Designing a minibinder against trigonelline monooxygenase reductase

The starting design is a helical minibinder of 64 residues, set against the reductase component of a flavin-dependent trigonelline monooxygenase from Gammaproteobacteria. Every structure and outcome here is computed, and none has been tested by experiment.

Target: MVELDQLLKYITQGVYVVGVADGEQTHAFTAAWVMQVSFSPVLLAISINPEHHSYQLLKRGGVCSINVLNKQQMDLAAHFGQSGIQDKMATGQWQVAKTGAPILQESLAYFDCKVSHEVEAGDHQLVICEVLDAGQLNTGVPMLYAETGTMDDSDVLYDK

Starting design: MTIIEQILEDPELDDRAKRVLRRLYKKYGGDEQETLRKMSFLAGRVPDKNFDRIVQEGLRELNQ

Predicted starting complex, target first:
């Protein structure tokens, strides 16, 4: 029998750094659960752990950036995916988006967004984001979540 | 008692987070340092309000 975590890897996912701001503080975190969900308006969805500090900033500020990582940026993905990093934003080169969200200048592309609404999705919140601005910053091949395999302990997340 | 065993008995960490920790501990052959390091990468995927604090406290204790 093929295990559920192995089957779920067929759901193709990228790797992104989500930048958040509340007008006073900025933060960023690595996410794979990002998808386009609408053409008009252009909407992206992000599935976020509501117990994380970055969610609280997103909730207060109502804005975010979604920054596409290339396949060579495993160190950036790991850095922003790790908890407990003091002064996390000291890594990376940042510019301020029109919304105030921090844009990662090393990314292939960014999407500058405002939060439209949220939907409860089991143990996560599905945050629906309207794209207000976007740009290409660098060239490269987007990172795929499946390519992070040596750091992927997803099997431990499933009961059964 | 190991640090992992102390964390598994901490009532502030919920049961799902403890199950994840047990599976990681088994997967990494009882290596406390590696287990807690990997837990720090899973923080965004395991919702628990005390998770980050408990993992970081454990890492600090191992480094003493």
């Amino acid at each position: 029998m093929v295990e559920l975590d192995q089957l779920l890897k067929y759901i193709t996912q990228g790797v992104y750094v989500v930048g958040v701001a509340d007008g006073e503080q900025t933060h960023a975190f690595t996410a794979a659960w990002v998808m386009q969900v609408s053409f008009s308006p252009v909407l992206l969805a992000i599935s976020i752990n509501p117990e994380h500090h970055s969610y609280q900033l997103l909730k207060r500020g109502g804005v975010c950036s979604i920054n596409v990582l290339n396949k060579q940026q495993m160190d950036l993905a790991a850095h922003f995916g790790q908890s407990g990093i003091q002064d996390k934003m000291a890594t990376g080169q940042w510019q301020v988006a029109k919304t105030g969200a921090p844009i990662l200048q090393e990314s292939l592309a960014y999407f500058d967004c405002k939060v439209s609404h949220e939907v409860e999705a089991g143990d996560h919140q599905l945050v629906i984001c309207e794209v207000l601005d976007a740009g290409q910053l660098n060239t490269g091949v987007p990172m795929l979540y499946a390519e992070t395999g040596t750091m992927d302990d997803s099997d431990v997340l499933y009961d059964k | 008692m190991t640090i992992i065993e102390q964390i598994l008995e901490d009532p502030e960490l919920d049961d799902r987070a403890k199950r994840v920790l047990r599976r990681l501990y088994k997967k990494y052959g009882g290596d406390e340092q590696e287990t807690l390091r990997k837990m720090s990468f899973l923080a965004g995927r395991v919702p628990d309000k005390n998770f980050d604090r408990i993992v970081q406290e454990g890492l600090r204790e191992l480094n003493q």

The binder's second helix lies along the target's acidic C-terminal stretch. Binder R19 and R23 pair with target D159, K27 with target D153 and D155, and R16 with target D123, while V20 and L24 cover target L157 and V156, respectively. On the binder's third helix, F41 rests against target A78, Q82 and M151, S40 hydrogen-bonds to target S83, and R45 reaches target Y145, D152 and L157. Each variant is made from the parent sequence, meaning the best design so far, and is compared with it.

The first variant combines R19→H and R45→N, and scores below the parent sequence. The arginines had formed salt bridges with target D159 and D152, and their replacements are shorter and largely uncharged. Lost charge pairing is a plausible cause, but the variant cannot be placed reliably on the target, so its contacts are unknown.

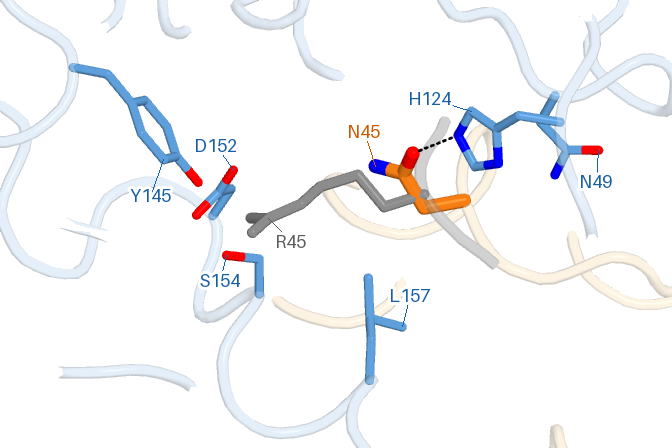
R45→N near target Y145, D152 and L157, with the old side chain gray, the new one orange and target residues blue. In every panel, a dashed line is a polar contact in that particular model; a bond that most other predictions lack is treated as absent in the text.

With R16→E, R19→L and the loop edit K49→M, the design is predicted to bind worse. Its placement is again uncertain. The helix edits remove the partners of target D123 and D159 and bring a negative charge toward an acidic surface. Binder K49 had only grazed target E51, so I suspect it matters less.

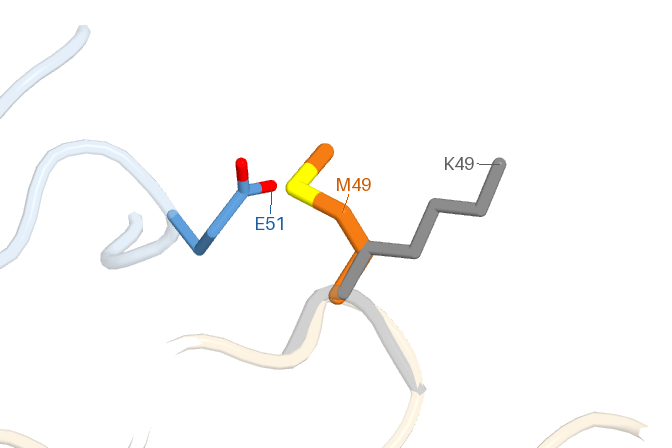
K49→M beside target E51, with the variant laid onto the parent's pose.

S40→R together with P47→R outperforms the parent sequence in silico. R40 keeps serine's main-chain bonds to target S83 and adds side-chain hydrogen bonds to the backbone of target S83 and G84. In the loop after the third helix, R47 lies against target P50 and D123, where proline touched N49 and D123. Binder R16 meanwhile trades target D123 for the backbone of target L157, and L42 and Q56 loosen their packing. Either arginine could be responsible, and both are carried forward.

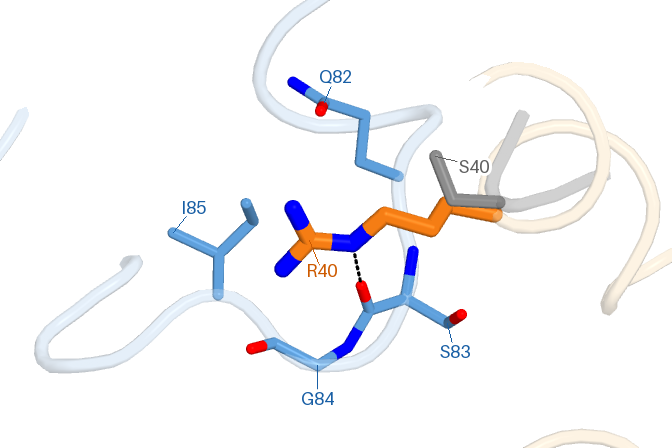
S40→R beside target Q82, S83, G84 and I85.

The next variant, F41→Y, L42→I and V46→E, is expected to be a much weaker binder. No dependable complex emerges. F41 had fitted against target A78, G81 and Q82, where an added hydroxyl may lack room. Isoleucine brings β-branching into the helix, and glutamate puts an acid where the main chain bonds to target N49. Any of these could be costly.

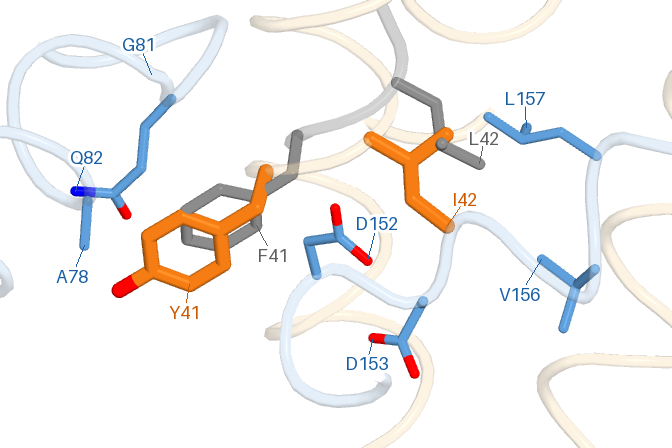
F41→Y and L42→I among target A78, G81, Q82, D153 and L157.

Y28→N, R45→K and Q56→N are together expected to reduce affinity. N28 hardly reaches target D153, which tyrosine had covered and hydrogen-bonded. K45 preserves the salt bridge to target D152 and the contact with L157, but loses the bond to the D152 backbone. N56 is as marginal as glutamine was. Binder K27 and K38 gain contacts with target D153, apparently too little to compensate, and A43 loses its bond to target N49.

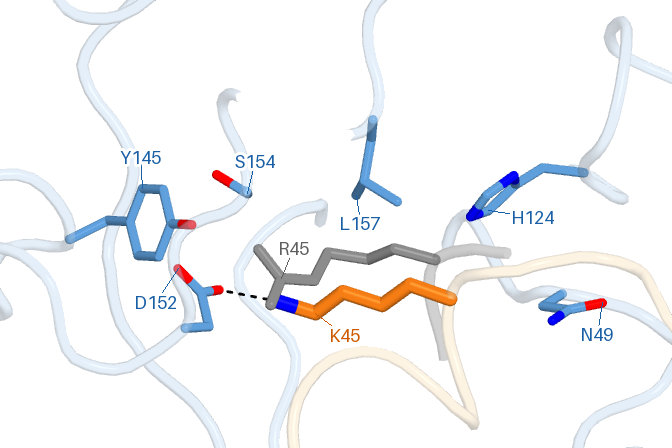
R45→K near target Y145, D152 and L157.

Two aromatic edits on the second helix, R16→F and K27→Y, score far below the parent sequence. Phenylalanine cannot donate the hydrogen bond R16 made to the backbone of target L157, and tyrosine cannot replace the salt bridges from K27 to target D153 and D155. Without a trustworthy model of the complex, these remain inferences.

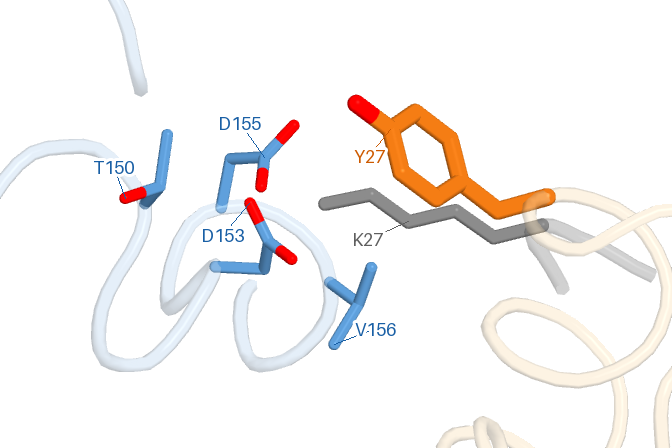
K27→Y near target T150, D153, D155 and V156.

In the loop, V46→L with D48→R is predicted to bind much worse and leaves the docking unresolved. V46 had bonded to target N49 through its main chain, and D48 only brushed target E51. Those contacts do not explain the size of the drop, though losing β-branching or the aspartate might alter the loop's shape.

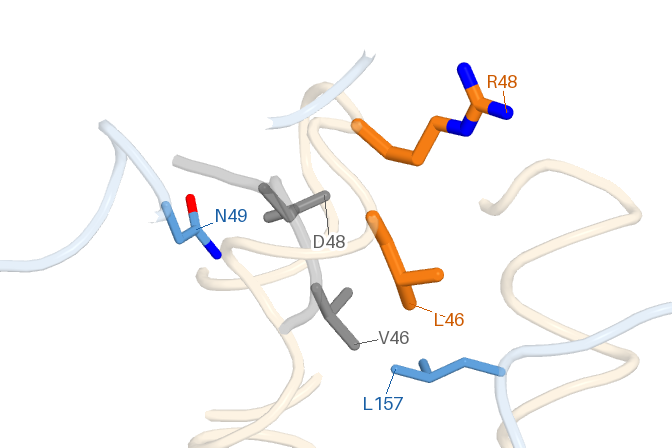
V46→L and D48→R, shown with target N49 and L157.

R16→Y alone is expected to enhance affinity. Tyrosine retains the hydrogen bond to the backbone of target L157 and adds ring contacts with target L157 and D159, while binder L42 regains its contact with L157. Here the gain belongs to one edit, probably because tyrosine offers both a donor and a broad face. Y16 joins the parent sequence.

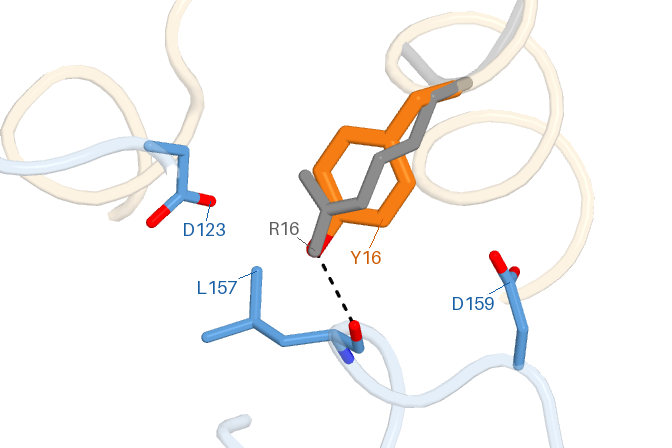
R16→Y near target D123, L157 and D159.

The combination Y16→K, R40→N and R45→S underperforms badly in silico, with no settled binding mode. It removes the ring just placed on target L157 and shortens the side chains that reached the backbones of target S83 and D152. Serine also gives up the D152 salt bridge. The losses cannot be separated.

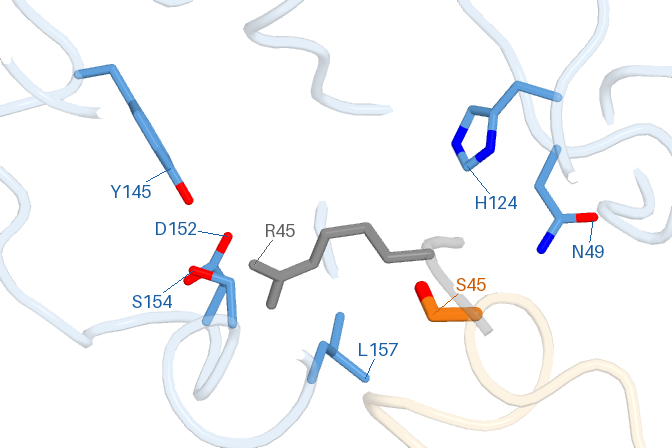
R45→S near target Y145, D152 and L157.

A variant carrying R23→K, L24→F and G44→S is expected to be a far weaker binder. R23 had both paired with target D159 and bonded to the backbone of target V156, a double role that lysine may struggle to fill. Phenylalanine adds bulk against target D153 and V156, and serine adds a side chain near target N49, H52 and H124. Crowding is possible, but the model is too uncertain to show it.

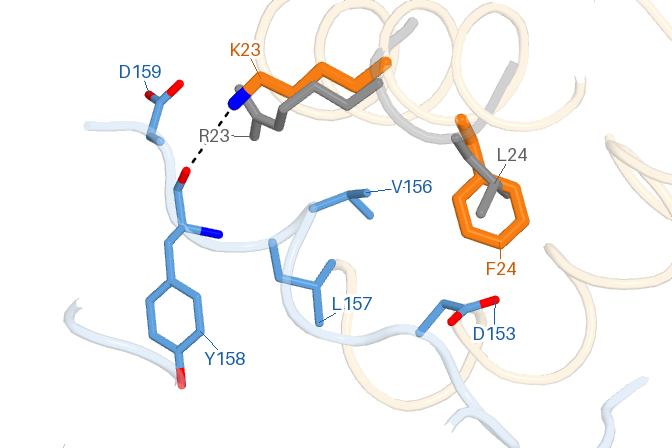
R23→K and L24→F along target D153, V156, L157 and D159.

K38→Y, R40→F and R45→Q, all on the third helix, score well below the parent sequence. This time the binder settles in a shifted position. Y38 moves from the edge of target D153 to S83, F40 exchanges its bonds with target S83 for contacts with G81 and L157, and Q45 no longer engages target D152. Despite some new contacts elsewhere, binder F41, L42 and A43 lose theirs with target Q82, L157 and N49, respectively. The original side chains may have helped fix the helix's position.

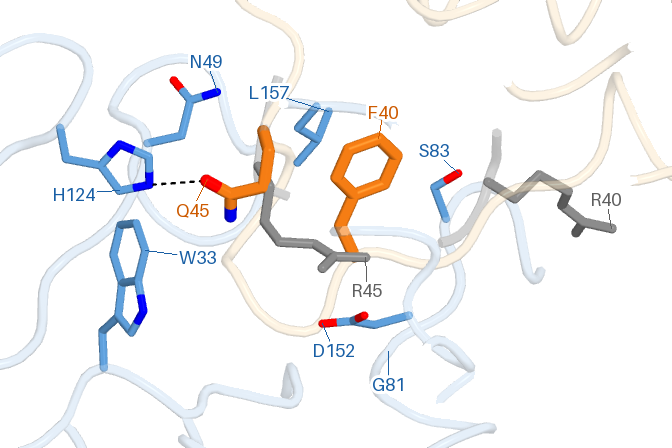
R45→Q and R40→F among target N49, G81, S83, D152 and L157.

Pairing R23→E with L42→Y is expected to reduce affinity sharply. Glutamate would face target D159 with like charge and could not donate to the backbone of target V156. Tyrosine may be too large for leucine's place beside target L157. Neither idea can be checked, since no convincing complex forms.

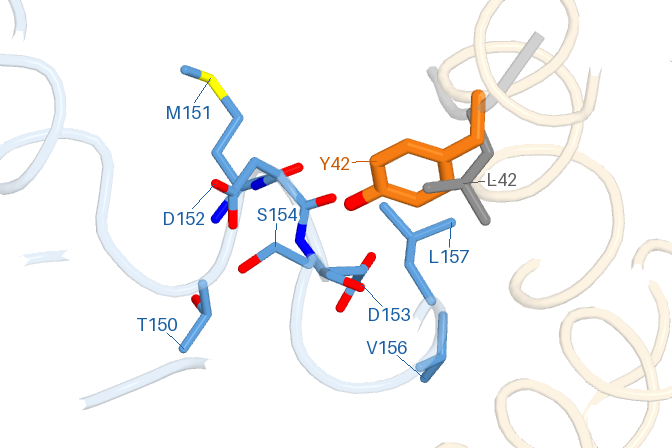
L42→Y near target D152, D153, V156 and L157, with the variant laid onto the parent's pose.

With K27→E and F41→Y, the binder is predicted to bind far worse, and its position is poorly defined. The charge reversal sets an acid against target D153 and D155, lysine's former partners. Y41, facing target A78 and Q82, has now appeared in two large drops, although always alongside other edits.

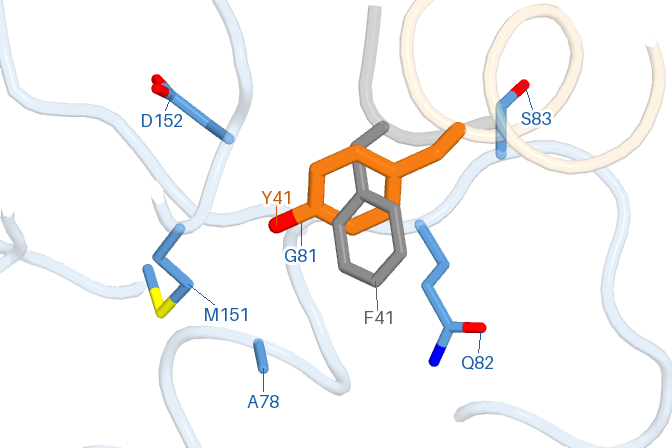
F41→Y among target A78, G81, Q82 and M151.

R19→K, L24→H and R40→Q underperform by a wide margin in silico. Lysine keeps the charge facing target D159 but has less reach, histidine makes the contact with target V156 more polar, and glutamine may miss the backbone of target S83. The prediction offers no firm arrangement in which to tell these effects apart.

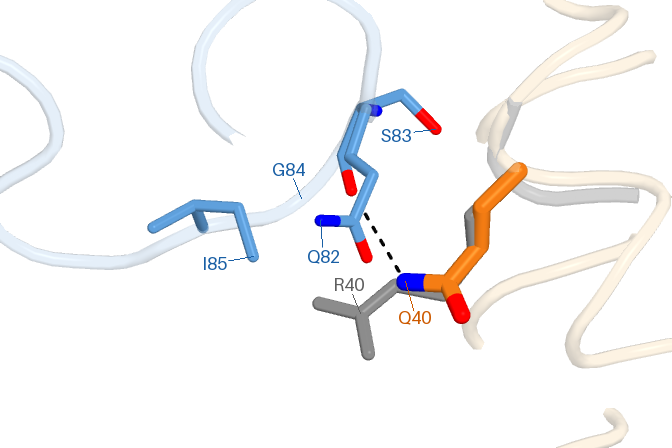
R40→Q beside target Q82, S83, G84 and I85.

The variant with Y28→K, R45→Y and V46→I is expected to be a stronger binder. K28 replaces tyrosine's hydrogen bond and packing at target D153 with a salt bridge. Y45 gives up the salt bridge to target D152, yet hydrogen-bonds to that residue and still covers it and L157, so a positive charge is evidently dispensable here in this combination. I46 keeps the main-chain bond to target N49 and now reaches L157. Binder V20, R23 and K27 also gain packing. All three edits are kept, with the credit shared.

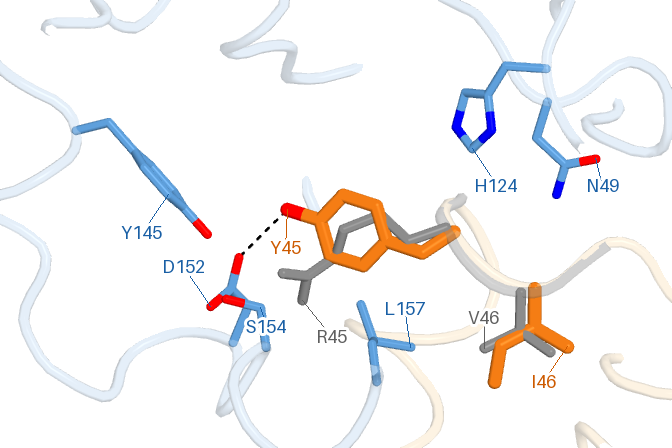
R45→Y and V46→I near target N49, D152 and L157.

M39→A, Q56→L and E61→I together score above the parent sequence. On the fourth helix, L56 settles against target G84, which glutamine had only skimmed. Binder positions 39 and 61 make no lasting target contact before or after, and R40 loses one of its bonds to target S83. Leucine is the visible gain, but effects within the binder could contribute too. These edits enter the parent sequence.

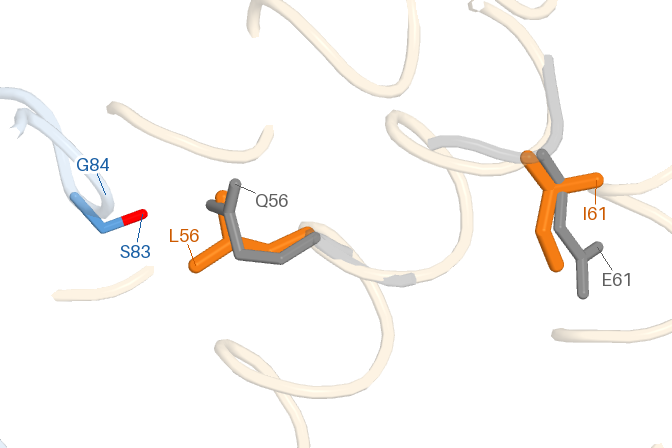
Q56→L and E61→I, shown with target S83 and G84.

D48→S with R60→K is predicted to bind much worse. Binder residue 48 remains at the fringe of target E51, and residue 60, on the fourth helix, stays clear of the target. Y16 loses its packing against target L157, but the contacts hardly account for so large a change.

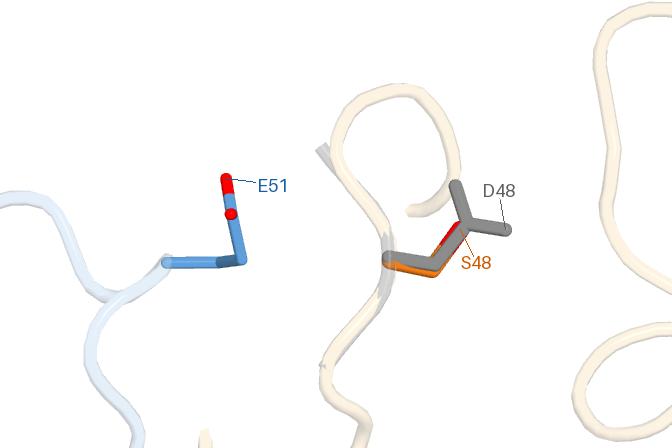
D48→S beside target E51.

A17→S, E34→R and R60→K score far below the parent sequence. None of these positions holds a steady target contact in either form, yet binder R23 loses packing with target D159, K38 its bond to target T150, and R40 its main-chain bond with target S83. An indirect effect on the helices seems plausible. K60 is shared with the previous variant but is never tested alone.

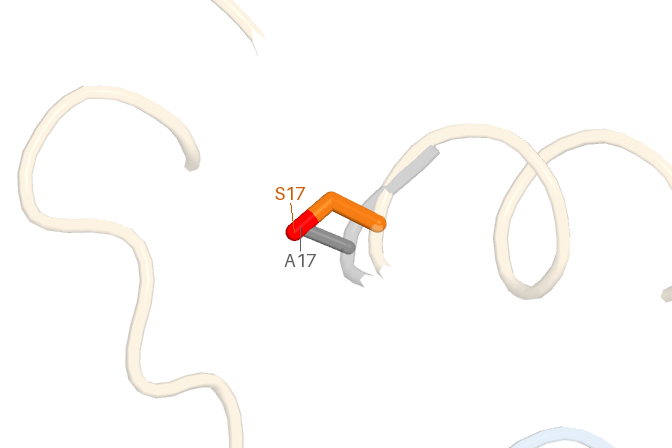
A17→S, with no target residue close enough to be drawn.

The best design overall carries R16→Y, Y28→K, M39→A, S40→R, R45→Y, V46→I, P47→R, Q56→L and E61→I. It scores far above the starting design, and its interface is predicted with confidence.

Final design: MTIIEQILEDPELDDYAKRVLRRLYKKKGGDEQETLRKARFLAGYIRDKNFDRIVLEGLRILNQ

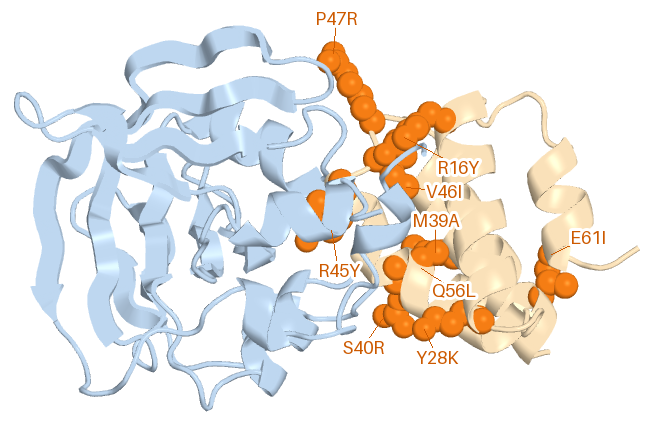
The whole final complex, with the target pale blue, the binder pale orange and side chains that differ from the start as orange spheres.

The predictions favor a binder that meets the target's acidic tail with positive charge and covers the hydrophobic residues within it. That means arginine at binder positions 19 and 23 for target D159, and lysine at 27, 28 and 38 around target D153, with K27 also reaching D155. Target V156 and L157 are best served by aliphatic side chains at binder positions 20, 24, 42 and 46, and by tyrosines at 16 and 45, which both pack and hydrogen-bond. Across the rest of the site, the models favor binder F41 against target A78, Q82 and M151, R40 and L56 at the target's S83–G84 loop, R47 by target P50 and D123, and main-chain bonds to target N49.

They disfavor acids facing the tail, shorter polar residues at binder positions 40 and 45, larger side chains at 24, 41 and 42, and changes to binder D48 or R60, despite how little those two touch the target. Only Y16 was tested alone, so the other preferences rest on contacts and on edits made in combination.